# Reading an antibody interface on a Phytophthora Myb-like protein

The binder covers a mostly helical surface of a Phytophthora Myb-like domain-containing protein, where leucines lie among acidic side chains and a few arginines. All structures here, and all reported gains, losses and ties, are computational estimates rather than measurements.

Target: MSDEKRRNYSEEEDVMLLRQVLGDRPFQAQRGKITGAWDALAAKLVADDSFPRLKLSGKNAQSRFDKLVKTRRQENEESMAASGVSEEESEKALLLDELIELVDDHTESVCAAKAADTLKRQREEEASATARRLTMETL

Starting antibody Fv: VH: EVQLLESGGGLVQPGGSLRLSCAASGFTFSKYSMMWVRQAPGKGLEWVSSISRKSIRIFYADTVKGRFTISRDNSKNTLYLQMNSLRAEDTAVYYCARSKTLLLPGFAYWGQGTLVTVSS VL: QSALTQPASVSGSPGQSITISCTGTSSNIGYLNFVSWYQQHPGKAPKLMIYDVSKRPSGVSNRFSGSKSGNTASLTISGLQAEDEADYYCSSYNIKNPGVFGTGTKVTVL

Structure prediction before any mutation:
């Protein structure tokens, strides 16, 4: 068990992380490059004199981001259930709400591209099957 | 290619109203935050308003709050600015701009602008 | 409301390097790495030249570079050319005013 995963993140650390995630958007990196994007992001945070941690891995940065997103989604669901209770907009909340939109848009884009690719393969397979059938019929 | 085209500018008297439009093409409009920036004759750039992709977050400059309303129709790929209670100091060229994010600077795509003149 | 402070004008001769400053506060420049620079020729829309303090968009000449020290960001134009004569604006992170711009700098090529 890593001691890094058990240290509490401060509000300041969370905000610095979220600003950098909004800037770099590592979750939008090309397939196979996502881990490297999170590593590069973590290195930027550690290199910043204002960031209090001396070490942060890309894996731990990603894990903290995912946890913050999960918590904010639950808060948003509870706020909607509370029927229009106005929340004071903190910097952290504003960052998270935009990041959730960007994460969801990326997920939708990947799903749409995967569905289109699957349909293209199906059409190509059907065309090949039709061509083989027509060739056999001419014999 | 990405194109943004503002329209709806013109001459209006103080206290009047105008509605600006920004028609977007060449990209998936609903995936981008949008903003209005104005520039008075011979003056610098002044941010006016920003709107998130799904209109969940909206920001206004203090100078226009309560008088201007930003909106968007993602089905028509169009950004709007409803300007009410216009004043002489609202005279400016109004640009629309596209950003990947609502909260960070870095607006790579701008329209050509539309002139609003508020004069008696 | 908050404006970033820039010099009103900067001039240089062709081939020289010039630097434009953009001074803000710790909360919009000093602690953050989200500064952008825009070039605007007369009658034209602004063009993004630098984002994230020092990054150039595709198609922007490497003669343009950005840096930051303390609460001041800087745009440097090396190998100054006649086409660089324009107005230049900075912009920074501001949670309440997402599009805040600097006061603008007129660059004159002598």
């Amino acid at each position: 068990m890593s001691d890094e995963k058990r240290r509490n993140y401060s509000e300041e650390e969370d905000v610095m992380l979220l600003r950098q995630v909004l800037g770099d958007r590592p979750f939008q990196a090309q397939r196979g490059k996502i881990t490297g994007a999170w590593d590069a992001l973590a290195a930027k945070l550690v290199a910043d004199d204002s960031f209090p941690r001396l070490k942060l891995s890309g894996k731990n940065a990603q894990s903290r981001f995912d946890k913050l997103v999960k918590t904010r989604r639950q808060e948003n669901e509870e706020s909607m259930a509370a029927s229009g209770v106005s929340e004071e907009e903190s910097e952290k909340a504003l960052l998270l709400d935009e990041l959730i939109e960007l994460v969801d848009d990326h997920t939708e884009s990947v799903c749409a591209a995967k569905a289109a690719d699957t349909l293209k393969r199906q059409r190509e397979e059907e065309a090949s099957a039709t061509a083989r059938r027509l060739t056999m019929e001419t014999l | 290619e990405v194109q943004l085209l503002e329209s709806g500018g013109g001459l209006v008297q103080p206290g009047g109203s105008l509605r600006l439009s920004c028609a977007a093409s060449g990209f998936t409009f609903s995936k981008y935050s949008m903003m209005w920036v104005r520039q008075a004759p011979g003056k610098g750039l002044e941010w006016v308003s920003s709107i998130s992709r799904k209109s969940i977050r909206i920001f206004y400059a203090d100078t226009v709050k309560g008088r201007f309303t930003i909106s968007r129709d993602n089905s028509k790929n169009t950004l709007y600015l409803q300007m009410n209670s216009l004043r002489a100091e609202d005279t400016a060229v109004y640009y629309c701009a596209r950003s990947k994010t609502l909260l960070l600077p870095g607006f790579a795509y701008w329209g050509q602008g539309t002139l609003v003149t508020v004069s008696s | 409301q908050s404006a970033l402070t820039q010099p009103a004008s900067v001039s240089g001769s062709p081939g020289q390097s010039i630097t434009i400053s953009c001074t803000g506060t710790s909360s919009n420049i000093g602690y953050l790495n989200f500064v952008s620079w825009y070039q605007q020729h007369p009658g034209k829309a602004p063009k993004l030249m630098i984002y994230d303090v020092s990054k150039r968009p595709s198609g922007v000449s490497n003669r343009f570079s950005g840096s930051k020290s303390g609460n001041t960001a800087s745009l440097t134009i090396s190998g100054l050319q006649a086409e660089d004569e324009a107005d230049y604006y900075c912009s920074s992170y501001n949670i309440k005013n997402p599009g805040v711009f600097g006061t603008g700098t007129k660059v004159t090529v002598l």

H: and L: mark the binder's heavy and light chains, and unprefixed residues belong to the target. Numbering is sequential along each chain, not an antibody scheme. Each design modifies the incumbent, the best design so far.

## 1. H:L102→K and L:Y31→S

H:L102 in CDR-H3 hydrogen-bonds to E98 through its backbone, while L:Y31 in CDR-L1 grazes D48 and S50. Is this version predicted to bind better than the incumbent?

Result: No, far worse. No reliable pose emerges, so neither substitution can be singled out. The starting design stays.

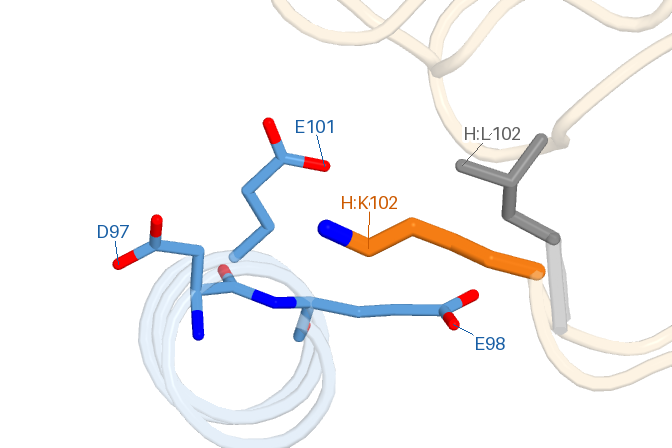
H:L102→K is overlaid on the earlier pose near D97, E98 and E101, with the old side chain gray, the new one orange and target residues blue. Throughout, dashed lines are the polar contacts of just the one model drawn; the text goes by what most predictions agree on, which may be fewer bonds.

## 2. H:I56→K

H:I56 in CDR-H2 only brushes E101. Does predicted binding go up, go down or stay flat with lysine?

Result: Flat. Lysine also just brushes E101, and its charge probably adds little without a salt bridge. The substitution is dropped.

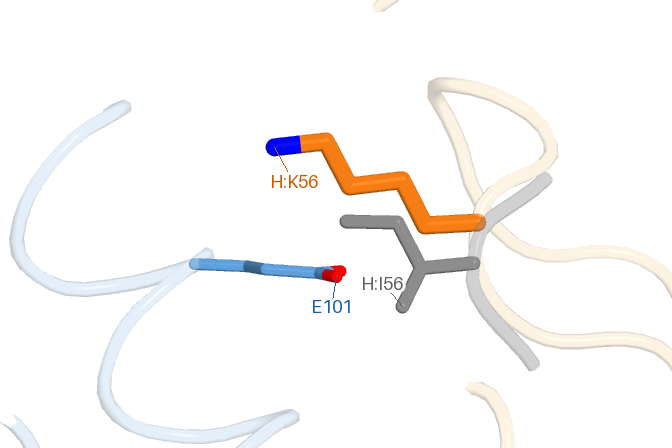
H:I56→K is shown beside E101.

## 3. H:R57→Y

H:R57 in CDR-H2 forms salt bridges with E89 and D97 and packs against E89 and L94, but sits near the like-charged R72. Is tyrosine harmful or helpful in the model?

Result: Helpful, apparently, and this becomes the incumbent. Tyrosine lies against E89, L94 and D97 and hydrogen-bonds to D97. A neutral ring plausibly preserves packing while removing repulsion from R72. Elsewhere, H:K31 trades a hydrogen bond to S109 for a salt bridge with E108.

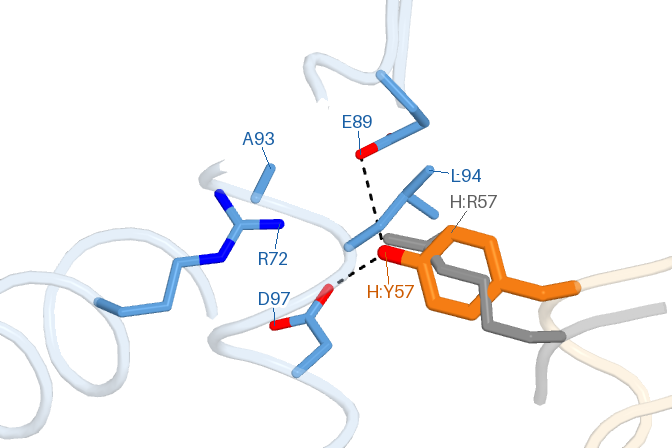
H:R57→Y is shown among R72, E89, A93, L94 and D97.

## 4. H:L103→W and H:L104→V

In CDR-H3, H:L103 nestles against L22, L94 and L95, and H:L104 against L22. What do these substitutions do to predicted binding?

Result: They weaken it, and both are dropped. Tryptophan keeps L22 and L94 and hydrogen-bonds to E98 but loses L95, while valine still meets L22. Leucines may fit this hydrophobic patch more closely, though the two effects cannot be separated.

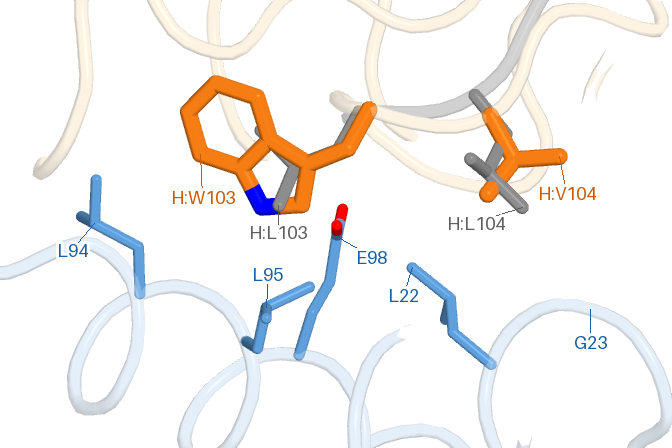
H:L103→W and H:L104→V are shown with L22, G23, L94, L95 and E98.

## 5. H:R53→Y and L:Y31→K

H:R53 in CDR-H2 rests on E101 and forms salt bridges with E101 and D105. L:Y31 leans on S50. Would swapping the incumbent for this design improve predicted binding?

Result: No, it is a large setback, and the incumbent stays. The model finds no dependable pose. Losing the positive charge beside these acids is a plausible cause, but the light-chain substitution may contribute.

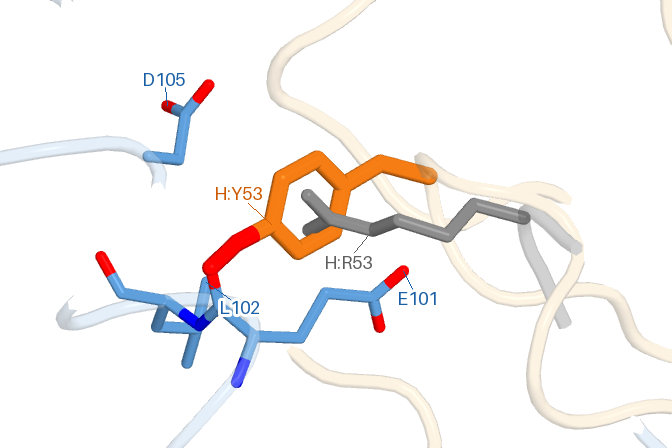
H:R53→Y is shown with E101, L102 and D105.

## 6. L:D52→S

L:D52 in CDR-L2 makes only glancing contact with G23. Is the serine version expected to be the better binder?

Result: No, it is predicted to be much poorer and is discarded. Its pose is uncertain, and the faint original contact does not explain so large a loss.

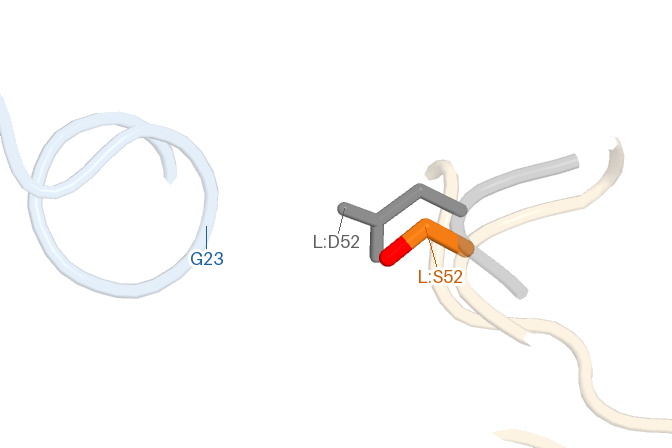
L:D52→S is shown beside G23.

## 7. H:S33→L

H:S33 in CDR-H1 just reaches E98. Up, down or flat: where does predicted binding go with leucine?

Result: Sharply down, with no convincing pose, so serine stays. A larger, nonpolar side chain may crowd E98 or the neighbouring binder loops.

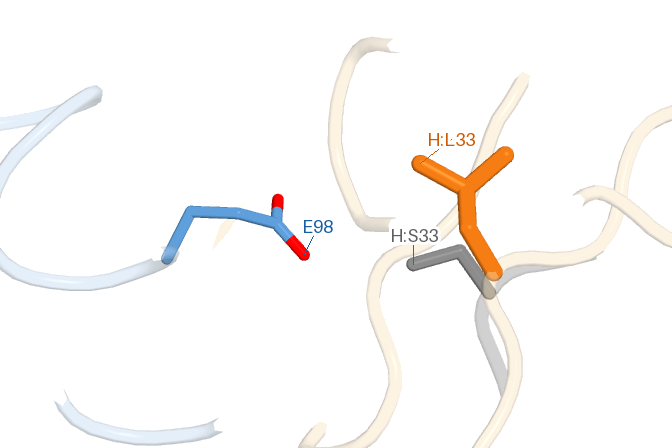
H:S33→L is overlaid on the earlier pose beside E98.

## 8. H:Y57→R and L:N28→D

H:Y57 packs against E89, L94 and D97 and hydrogen-bonds to D97. L:N28 in CDR-L1 has no lasting target contact. Is this pair predicted to harm or help?

Result: It appears harmful and is dropped. Arginine regains its salt bridges with E89 and D97 but again sits near R72. L:D28 makes no steady contact, and L:Y31 leaves S50. The loss agrees with design 3, although a cost from L:D28 cannot be excluded.

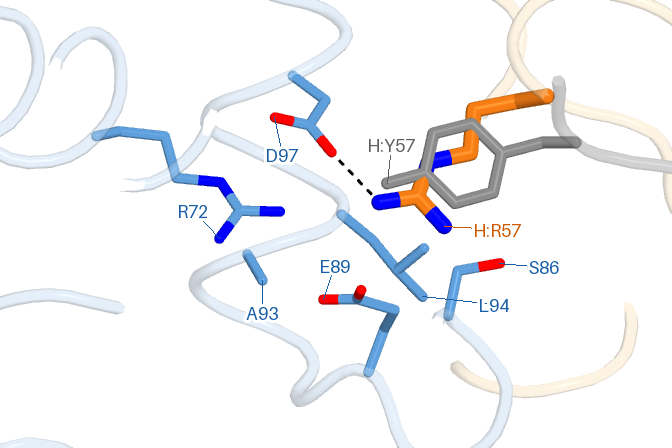
H:Y57→R is shown among R72, S86, E89, A93, L94 and D97.

## 9. H:R53→A and H:L102→V

H:R53 pairs with E101 and D105, while the backbone of H:L102 bonds to E98. What do these smaller side chains do to modelled binding?

Result: They weaken it greatly, and neither is kept. Valine preserves the backbone bond, but alanine scarcely reaches E101. The missing salt bridges are the likelier cause, though valine is not tested alone.

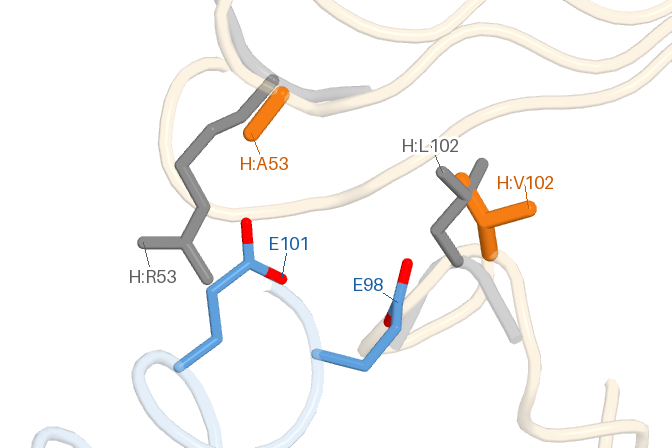
H:R53→A and H:L102→V are shown near E98 and E101, with the old binder overlaid on the new pose.

## 10. H:I56→K and H:G106→E

In the incumbent, neither H:I56 nor H:G106 in CDR-H3 touches the target consistently. Would adopting this pair improve predicted binding?

Result: Yes, an improvement, and it becomes the incumbent. H:K56 forms a salt bridge with D97 despite lying near R72, and H:E106 brushes R25. L:Y31 leaves S50 and hydrogen-bonds to R19.

Lysine alone was neutral in design 2, when position 57 held arginine. Tyrosine there may leave D97 freer to pair with it, but the glutamate could equally account for the gain.

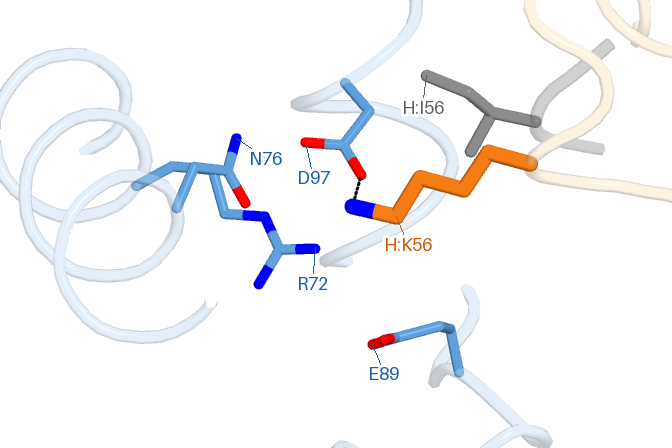
H:I56→K is shown with R72, N76, E89 and D97.

## 11. H:K54→R

H:K54 in CDR-H2 makes slight contact with E101. Is the arginine version predicted to be a better binder?

Result: No, they are on par, and lysine stays. Arginine keeps the same charge and the same marginal contact, which probably explains the tie.

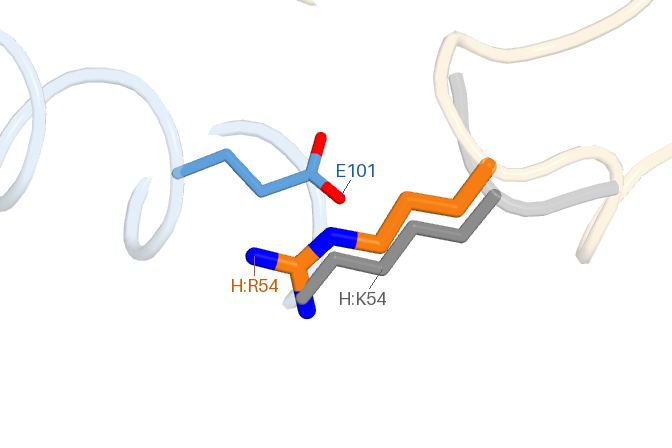
H:K54→R is shown beside E101.

## 12. H:L102→K and L:F34→T

H:L102 makes its backbone bond to E98, and L:F34 in CDR-L1 lies against R19 and G23. Is predicted binding up, down or flat after these substitutions?

Result: Far down, so both are dropped. Lysine keeps the backbone bond and adds a salt bridge with E98, but threonine has no steady contact. The pose shifts, H:T101 moves from L22 to E98, and L:D52 pairs with R25. The new salt bridges may not repay the lost aromatic packing. Lysine also remains suspect, since it appears in the large loss of design 1.

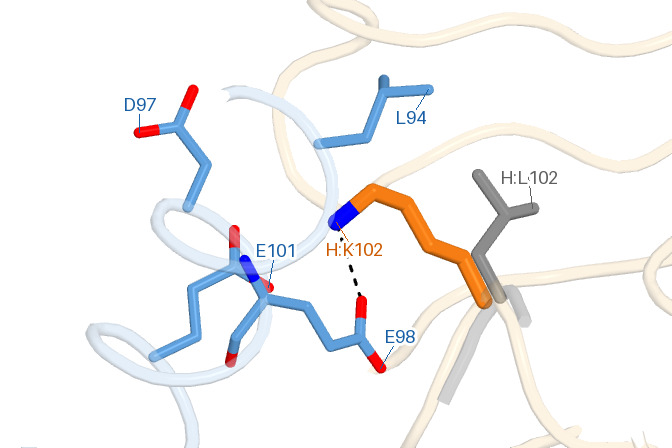
H:L102→K is shown with L94, D97, E98 and E101.

## 13. H:R53→K

H:R53 packs against E101 and pairs with E101 and D105. Is lysine expected to be harmful or helpful?

Result: Harmful, apparently, so arginine stays. Lysine keeps the salt bridge with E101 but loses the packing and the link to D105. Charge alone seems insufficient: arginine's longer reach and broad guanidinium group probably let it span these acids, which also fits designs 5 and 9.

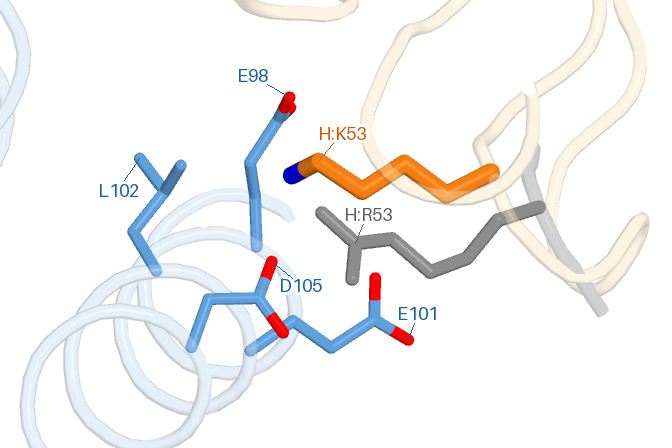
H:R53→K is shown with E98, E101, L102 and D105.

## 14. H:F107→D and L:V35→A

Neither H:F107 in CDR-H3 nor L:V35 in CDR-L1 has a steady target contact. What does replacing them do to predicted binding?

Result: It strengthens binding in the model, and both are kept. Neither new residue contacts the target steadily. However, H:K56 gains a hydrogen bond to N76, H:T101 moves from L22 to E98, and L:F34 moves from G23 to L22. The loops may settle differently, but the contacts do not reveal which substitution matters.

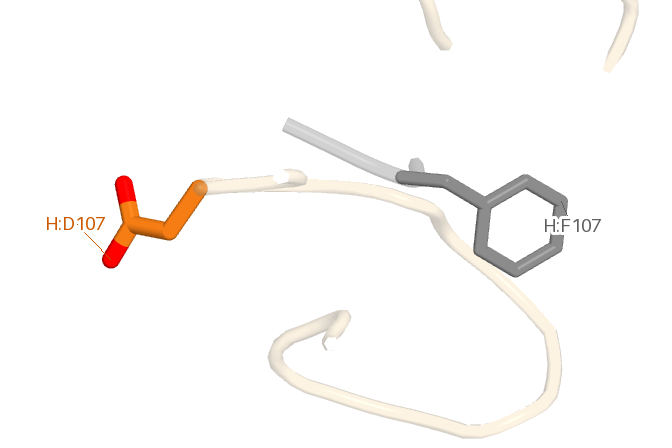
H:F107→D is shown with the old binder overlaid on the new pose and no target residue close enough to draw.

## What the target asks of a binder

Design 14 is the best overall, carrying H:I56→K, H:R57→Y, H:G106→E, H:F107→D and L:V35→A. It has a confidently modelled interface and is predicted to bind far better than the start.

Final design: VH: EVQLLESGGGLVQPGGSLRLSCAASGFTFSKYSMMWVRQAPGKGLEWVSSISRKSKYIFYADTVKGRFTISRDNSKNTLYLQMNSLRAEDTAVYYCARSKTLLLPEDAYWGQGTLVTVSS VL: QSALTQPASVSGSPGQSITISCTGTSSNIGYLNFASWYQQHPGKAPKLMIYDVSKRPSGVSNRFSGSKSGNTASLTISGLQAEDEADYYCSSYNIKNPGVFGTGTKVTVL

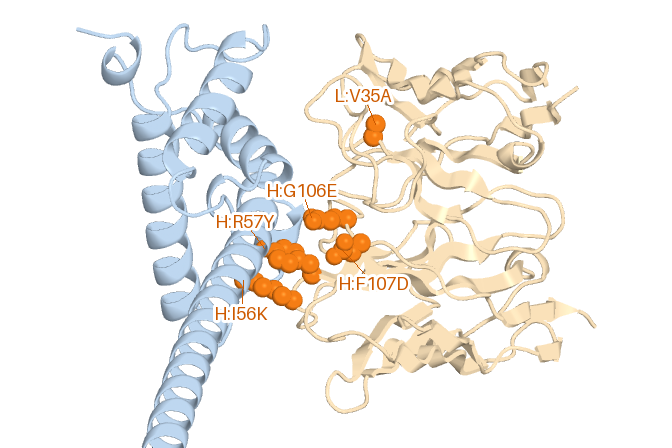
The whole final complex is shown with the target pale blue, the binder pale orange and side chains that differ from the start as orange spheres.

The predictions favor hydrophobic packing surrounded by well-placed charges. Leucine at H:103 covers L22, L94 and L95, helped at L22 by H:L104 and the aromatic L:F34, which also meets R19. The backbones of H:L102 and H:L103 hold E98.

Along the acidic helix, the clearest preferences are arginine at H:53 for E101 and D105, and tyrosine at H:57 for L94 and D97. In the final model, H:K31 pairs with D105 and E108, H:K56 with D97, and H:E106 with R25, though their separate contributions are unknown.

The predictions argue against shortening H:R53, putting leucine at H:33 or serine at L:52, and returning arginine to H:57 beside R72. Changes to H:L102, H:L103, H:L104 and L:F34 also fare poorly, though they are tested only in pairs. An added salt bridge does not ensure a predicted gain, and residues that hardly touch the target can still matter.